# A minibinder against a GNAT family acetyltransferase

The starting design is an 88-residue minibinder that rests two helices against a GNAT family acetyltransferase from the Terrabacteria group.

Target sequence: MNNIRLLNQNDLDSYIELMKFGHHNYEWDRYYLENVSIDRLKTILSNHTDYWNIFGAFEDDELVATCTLKQMNYVGKCHKAILENNFVKNNDEIVNRELINHIIQYAKEQNIETLMIAIASNNISAKVFFSSIGFENLAFEKNASKIGNEYFDENWLIYSTTESSD

Starting design: GLKRLERKHRKARNLAIFLKDLVEDLKKQPNEDDRKKALGYAKTAMKETKNFYKIAKKSDVSDKDKKAFKKGFKSFYKQLKESYEQLQ

Structure prediction before any mutation:
Amino acid sequence: MNNIRLLNQNDLDSYIELMKFGHHNYEWDRYYLENVSIDRLKTILSNHTDYWNIFGAFEDDELVATCTLKQMNYVGKCHKAILENNFVKNNDEIVNRELINHIIQYAKEQNIETLMIAIASNNISAKVFFSSIGFENLAFEKNASKIGNEYFDENWLIYSTTESSD
Amino acid sequence: GLKRLERKHRKARNLAIFLKDLVEDLKKQPNEDDRKKALGYAKTAMKETKNFYKIAKKSDVSDKDKKAFKKGFKSFYKQLKESYEQLQ
Repeated sequence: MNNIRLLNQNDLDSYIELMKFGHHNYEWDRYYLENVSIDRLKTILSNHTDYWNIFGAFEDDELVATCTLKQMNYVGKCHKAILENNFVKNNDEIVNRELINHIIQYAKEQNIETLMIAIASNNISAKVFFSSIGFENLAFEKNASKIGNEYFDENWLIYSTTESSD
Repeated sequence: GLKRLERKHRKARNLAIFLKDLVEDLKKQPNEDDRKKALGYAKTAMKETKNFYKIAKKSDVSDKDKKAFKKGFKSFYKQLKESYEQLQ
């Protein structure tokens, strides 16, 4: 049974360790790890805002999956949020499904109506995973990220928290 | 009801499109583990679309609408099966 909660500053080392060994959007994960600001992470983990919440799933006090919910904080867009930085130890889809479902429920409680995620187009495993939860194709973004001199395409997937699934 | 069938129709259409795109992605960058995951996805999508056909068949909507939705789900199922066969 996994404990799922918001991360805090005491989770910083565990978060960094998970990034090294987690799998999701391989090209972005490597780039993020090489370029992330530790000071910025400390700030985010110390002062979660209504707009940027980092969730973690724990097995016996070990952080094994994480995903960030970034609510859009612009007039007219606060009903929308983006999922980012989904790191999962050993690509454990059971744990990750529990984590993403927890975040969906949290989003419903916060009156967030739309969740979106951008996934590297070559990451079939992640696209299948999010589709299996109920995310649907929204858009293809050519050259969505640039890492060094390489460009990577991304697929945007979208989930409605208010639409009936039955 | 009609709204339920419209949601199922949109879902079945999206499943067919999504699986076709996965097949094209695998042609560009073949990977056995990804092929197996896409194959599992295809089997589930085909089963769901077949169930949507059954739901349409038992629906209380007009005979005209019932016929239209059944035809649509058969078409999406055929598309999914074609993609499935390419994955095998």

The binder's first helix runs from the target's acidic tail, Glu163 to Asp166, past a strand bearing Glu136 and Asn137, to a helix spanning Ile124 to Ser132. The binder's second helix also meets that target helix. Throughout, residues numbered above 88 are the target's, and the others are the binder's.

All structures and outcomes here are computed, and none has been tested experimentally. Each step mutates the reference, the best design so far, and is compared with it.

## Along the two binder helices

What happens on changing lysine 8 to tyrosine and lysine 37 to arginine? Lys8 hydrogen-bonds to the tail's backbone, while Lys37 pairs with Glu93 and touches Ser125. Predicted affinity is lower. No reliable pose emerges, and neither mutation can be blamed alone.

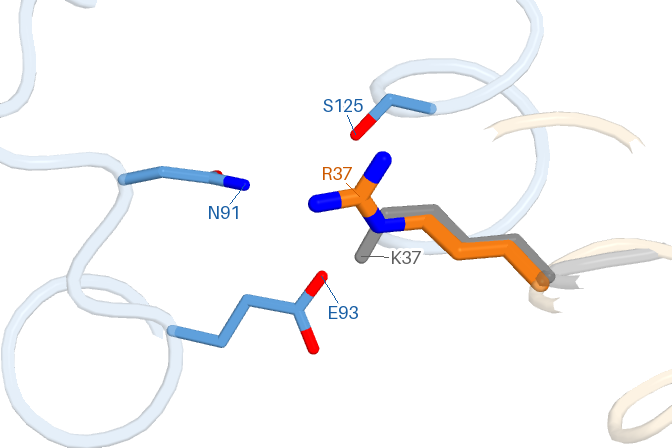
Lysine 37 to arginine near Asn91, Glu93 and Ser125, with the old side chain gray, the new one orange and target residues blue. Each close-up shows one of several predicted models, with close polar atoms joined by dashes; the description keeps to bonds found in a majority of the models.

How does phenylalanine 18 to leucine fare? The ring lies against Lys127, Ser131 and Asn137. The mutation lowers predicted affinity. The binder's placement becomes uncertain, perhaps because this design depends on the ring's broad surface.

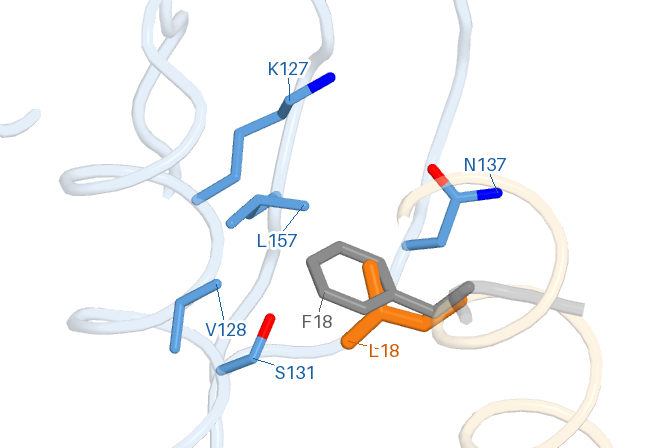
Phenylalanine 18 to leucine near Lys127, Ser131 and Asn137.

What about lysine 11 to arginine? Lys11 has no lasting target contact. Predicted affinity is higher, and this variant becomes the reference. Arg11 hydrogen-bonds to the backbone of Ser131, probably helped by its longer reach and several donor groups.

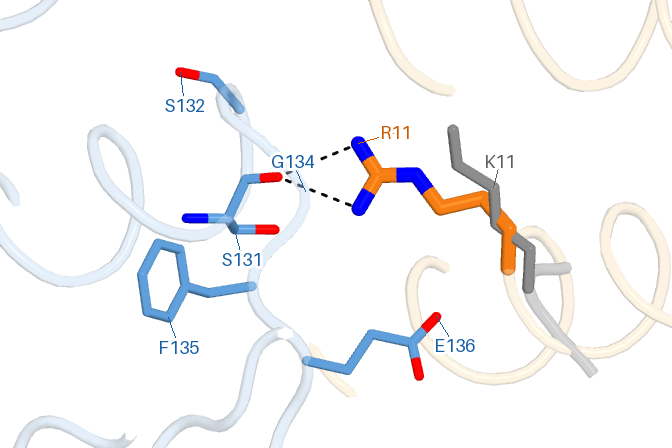
Lysine 11 to arginine near Ser131, Gly134 and Glu136.

What does tyrosine 41 to isoleucine do? Tyr41 covers Val128, Ser131 and Ser132, hydrogen-bonding to both serines. Predicted affinity is far lower. No convincing pose remains, suggesting that a short, branched side chain cannot replace the flat ring.

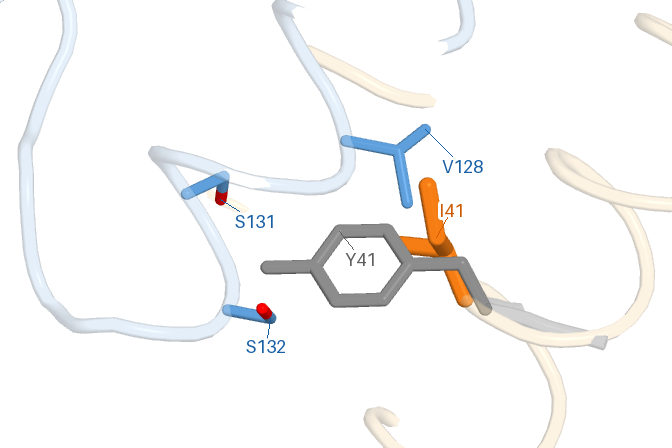
Tyrosine 41 to isoleucine, laid onto the earlier pose, beside Val128, Ser131 and Ser132.

## Around the target helix

Does changing leucine 22 to methionine matter? Leu22 touches only Ile124. The variant has higher predicted affinity and is carried forward. Met22 reaches Ile124, Lys127 and Val128, so its flexible, nonpolar chain appears to fit this helix face better.

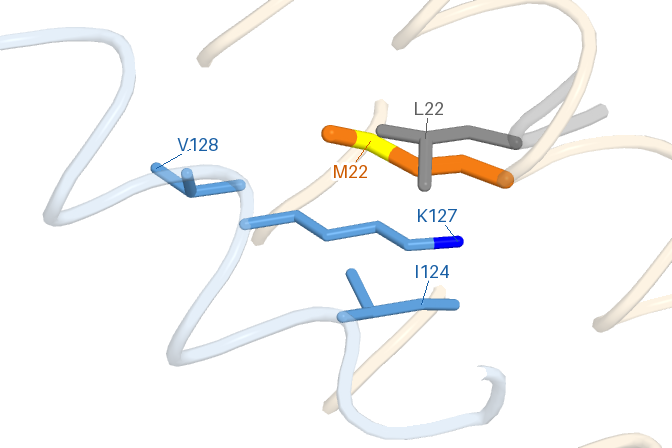
Leucine 22 to methionine beside Ile124, Lys127 and Val128.

What follows from glutamine 29 to asparagine? Gln29, in a binder loop, only grazes Asn122. Predicted affinity is about the same, and the reference stays. The shorter amide finds no steady partner, but there was probably little to lose.

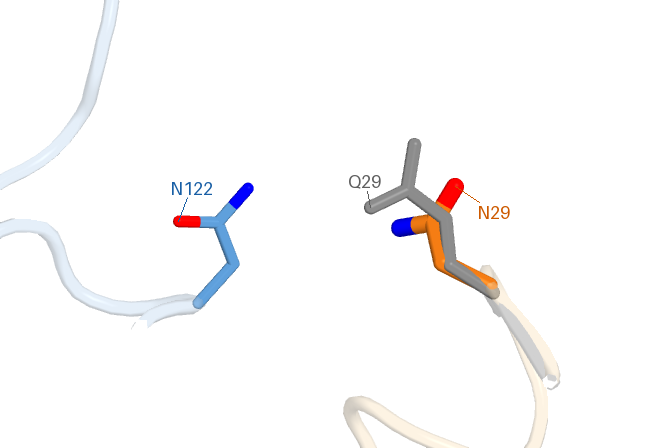
Glutamine 29 to asparagine near Asn122.

How do aspartate 21 to glutamate and tyrosine 41 to phenylalanine act together? Asp21 brushes Lys127 and Asn155, while Tyr41 contacts Val128 and hydrogen-bonds to Ser131. Predicted affinity hardly moves, so neither is kept. Glu21 forms a salt bridge with Lys127, and Phe41 retains only Val128. The effects may cancel, or both may be small.

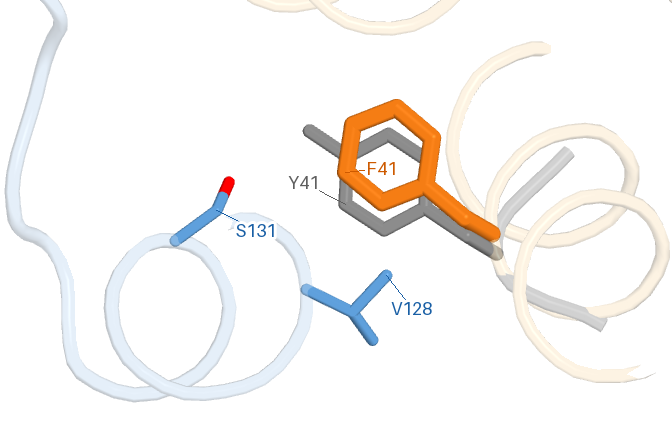
Tyrosine 41 to phenylalanine beside Val128 and Ser131.

## The tail and the central patch

What comes of arginine 7 to serine with aspartate 25 to serine? Arg7 lies along Glu163 and Ser164 and bonds to the tail's backbone, while Asp25 pairs with Lys127. This step lowers predicted affinity. Ser7 loses hold of the tail, and Ser25 merely skims Ser121, Asn122 and Ile124. Either shortening could be responsible.

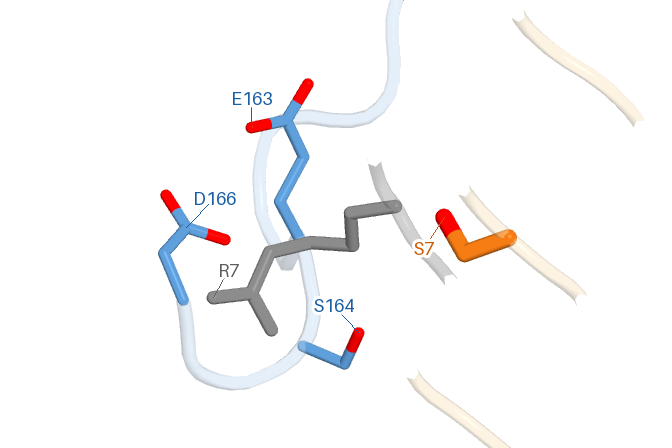
Arginine 7 to serine near Glu163, Ser164 and Asp166.

What is the effect of phenylalanine 18 to tyrosine? Phe18 now sits among Ser131, Glu136, Asn137 and Leu157. Predicted affinity is much lower. The binder cannot be placed reliably, possibly because the added hydroxyl lacks room or a partner.

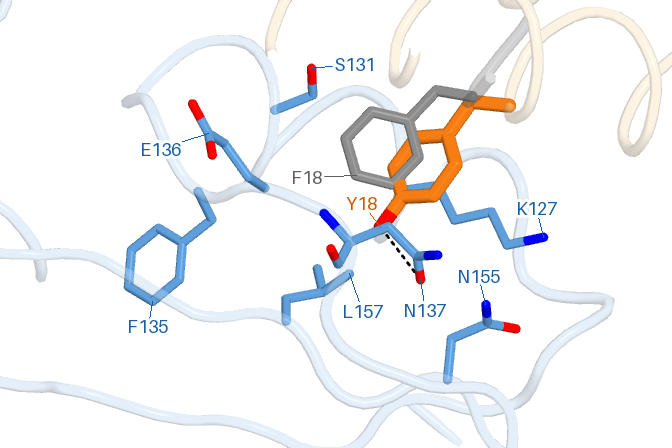
Phenylalanine 18 to tyrosine near Ser131, Glu136, Asn137 and Leu157.

How about methionine 22 to glutamine with aspartate 25 to asparagine? Met22 covers Ile124, Lys127 and Val128, and Asp25 pairs with Lys127. Together they give lower predicted affinity. The pose shifts, with Gln22 hydrogen-bonding to Asn122's backbone and Asn25 to Ser121. These bonds apparently do not repay the lost packing and salt bridge.

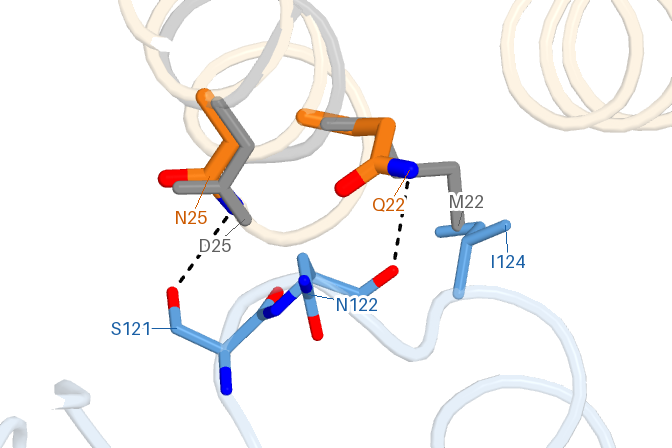
Methionine 22 to glutamine and aspartate 25 to asparagine near Ser121, Asn122 and Ile124, with the old binder laid onto the new pose.

What if arginine 7 to leucine accompanies methionine 22 to asparagine? Arg7 holds the tail, and Met22 the target helix. Predicted affinity falls sharply. There is no dependable pose, plausibly because a nonpolar group now faces the polar tail and a polar group faces the nonpolar patch.

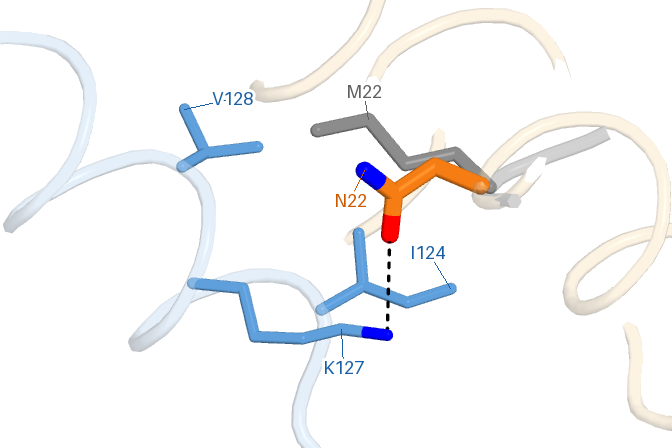
Methionine 22 to asparagine beside Ile124, Lys127 and Val128.

## The strand and the end of the target helix

Where does asparagine 14 to serine lead? Asn14 touches Glu136 and hydrogen-bonds to Asn137's backbone. Predicted affinity is far higher, making this the reference. Ser14 keeps both contacts, while Lys127 switches its salt bridge from Asp25 to Asp21. A smaller residue may sit more comfortably against the strand, but the contacts alone do not explain so large a gain.

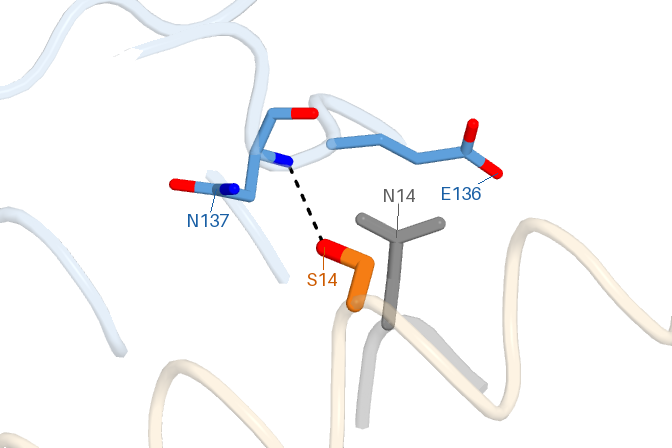
Asparagine 14 to serine beside Glu136 and Asn137.

What does tyrosine 41 to phenylalanine do alone? Tyr41 still rests on Val128 and bonds to Ser131. Predicted affinity is essentially unchanged, and tyrosine stays. Phe41 touches only Val128, suggesting that the ring matters more than its hydroxyl.

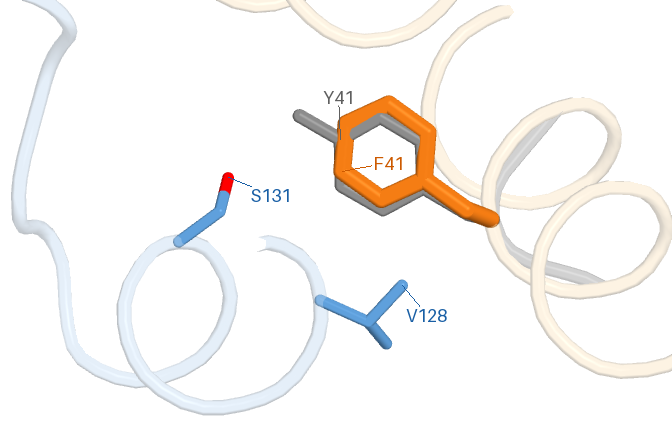
Tyrosine 41 to phenylalanine near Val128 and Ser131.

How does arginine 11 to tyrosine compare? Arg11 bonds to both the backbone and side chain of Ser131. The result is far lower predicted affinity. Tyr11 keeps the backbone bond and leans on Gly134 and Glu136, which seemingly cannot make up for arginine's charge and multiple donors.

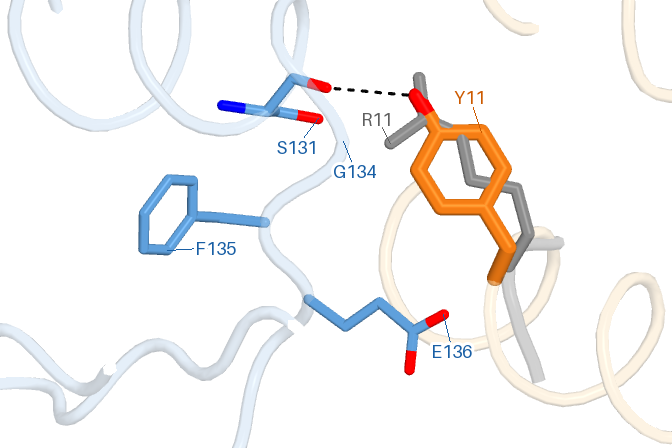
Arginine 11 to tyrosine near Ser131, Gly134 and Glu136.

## From the tail back to the helix face

What results from arginine 7 to histidine? Arg7 contacts Glu163 and bonds to Ser164's backbone. Predicted affinity drops. His7 only grazes Glu136 and Glu163, and Arg4 and Lys8 lose their bonds to Asp166. Histidine is probably too short and too weakly charged to secure the tail.

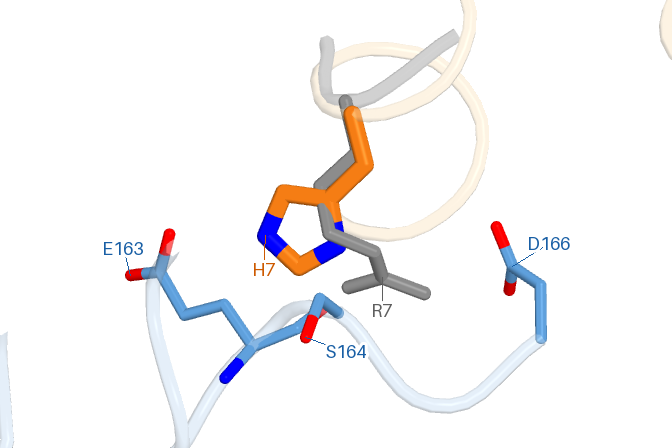
Arginine 7 to histidine near Glu163, Ser164 and Asp166.

And arginine 11 to threonine? Arg11 is hydrogen-bonded to Ser131 as before. Predicted affinity is much lower. Thr11 bonds to Glu136 instead, and Arg10 loses its salt bridge to that glutamate. Threonine likely cannot span the distance to Ser131.

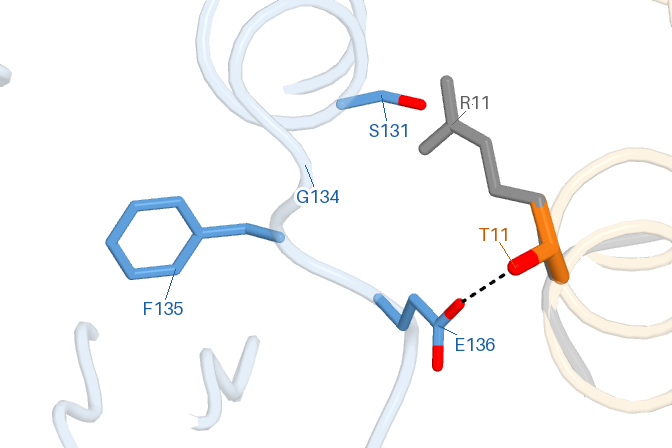
Arginine 11 to threonine near Ser131 and Glu136.

What happens with phenylalanine 18 to leucine plus aspartate 25 to valine? Phe18 contacts Lys127, Ser131, Glu136, Asn137 and Leu157, while Asp25 now rests on Asn122. Predicted affinity is higher, and both mutations enter the reference. Leu18 keeps only Asn137, while Val25 touches Asn122 and Ile124. Nonpolar valine may suit Ile124, though neither mutation is isolated here. Leu18 alone lowered predicted affinity in the starting design, so its surroundings seem to matter.

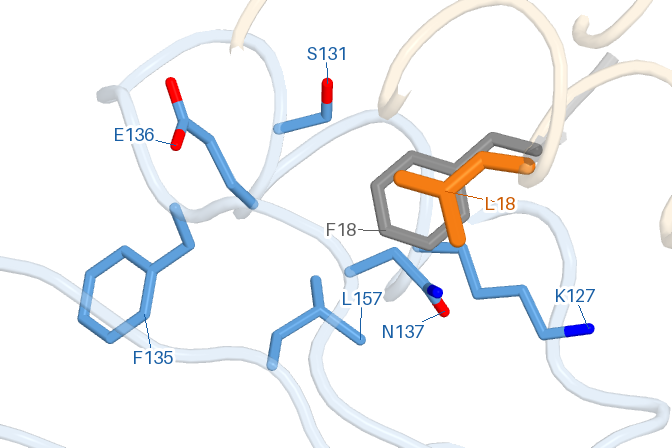
Phenylalanine 18 to leucine near Lys127, Ser131, Asn137 and Leu157.

How does methionine 22 to tryptophan fare? Met22 lies across Ile124, Lys127 and Val128. This mutation gives lower predicted affinity. Trp22 touches the same residues, but Arg11 loses its bond to Ser131's side chain, hinting that the bulky ring disturbs the fit elsewhere.

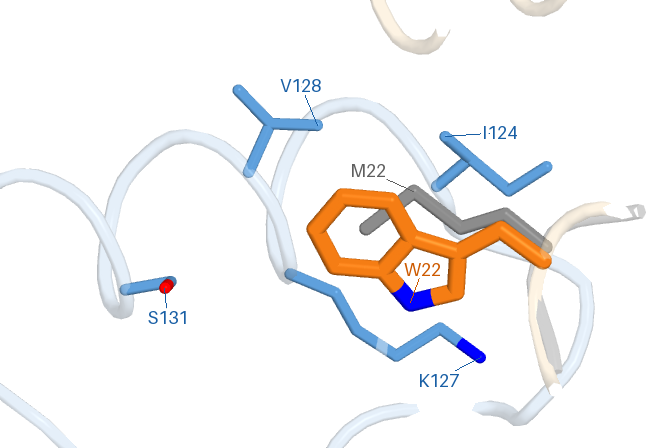
Methionine 22 to tryptophan beside Ile124, Lys127, Val128 and Ser131.

## The whole interface

The best design in the series carries lysine 11 to arginine, asparagine 14 to serine, phenylalanine 18 to leucine, leucine 22 to methionine and aspartate 25 to valine. Its interface is confidently modelled, and its predicted affinity is far higher than the starting design's.

Final design: GLKRLERKHRRARSLAILLKDMVEVLKKQPNEDDRKKALGYAKTAMKETKNFYKIAKKSDVSDKDKKAFKKGFKSFYKQLKESYEQLQ

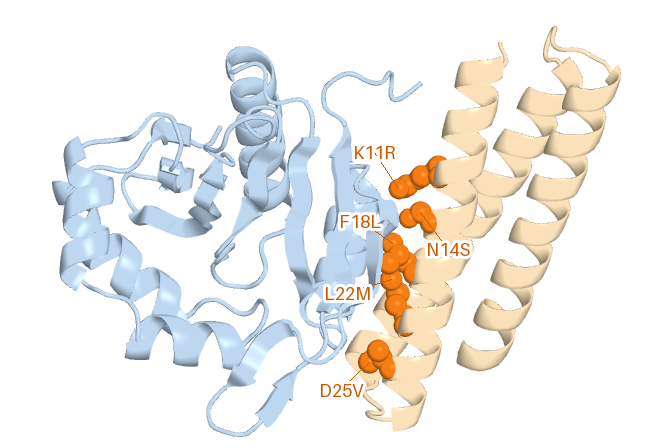
The final complex, with the target pale blue, the binder pale orange and side chains that differ from the start as orange spheres.

On the target's Ile124 and Val128 patch, the predictions favor nonpolar side chains of the right shape: flexible methionine at binder position 22 and an aromatic ring, tyrosine or phenylalanine, at 41. Leu18 and Val25 are favored as a pair. Toward Ser131 and the strand, they favor arginine at 11 and a small serine at 14. The acidic tail is best met by arginine at 7, flanked by the salt bridges of Arg4 and Arg10.

The predictions argue against histidine at 7, tyrosine or threonine at 11, tyrosine at 18, tryptophan at 22 and isoleucine at 41. Polar amides at 22 also look unfavorable, although they appear only alongside other mutations.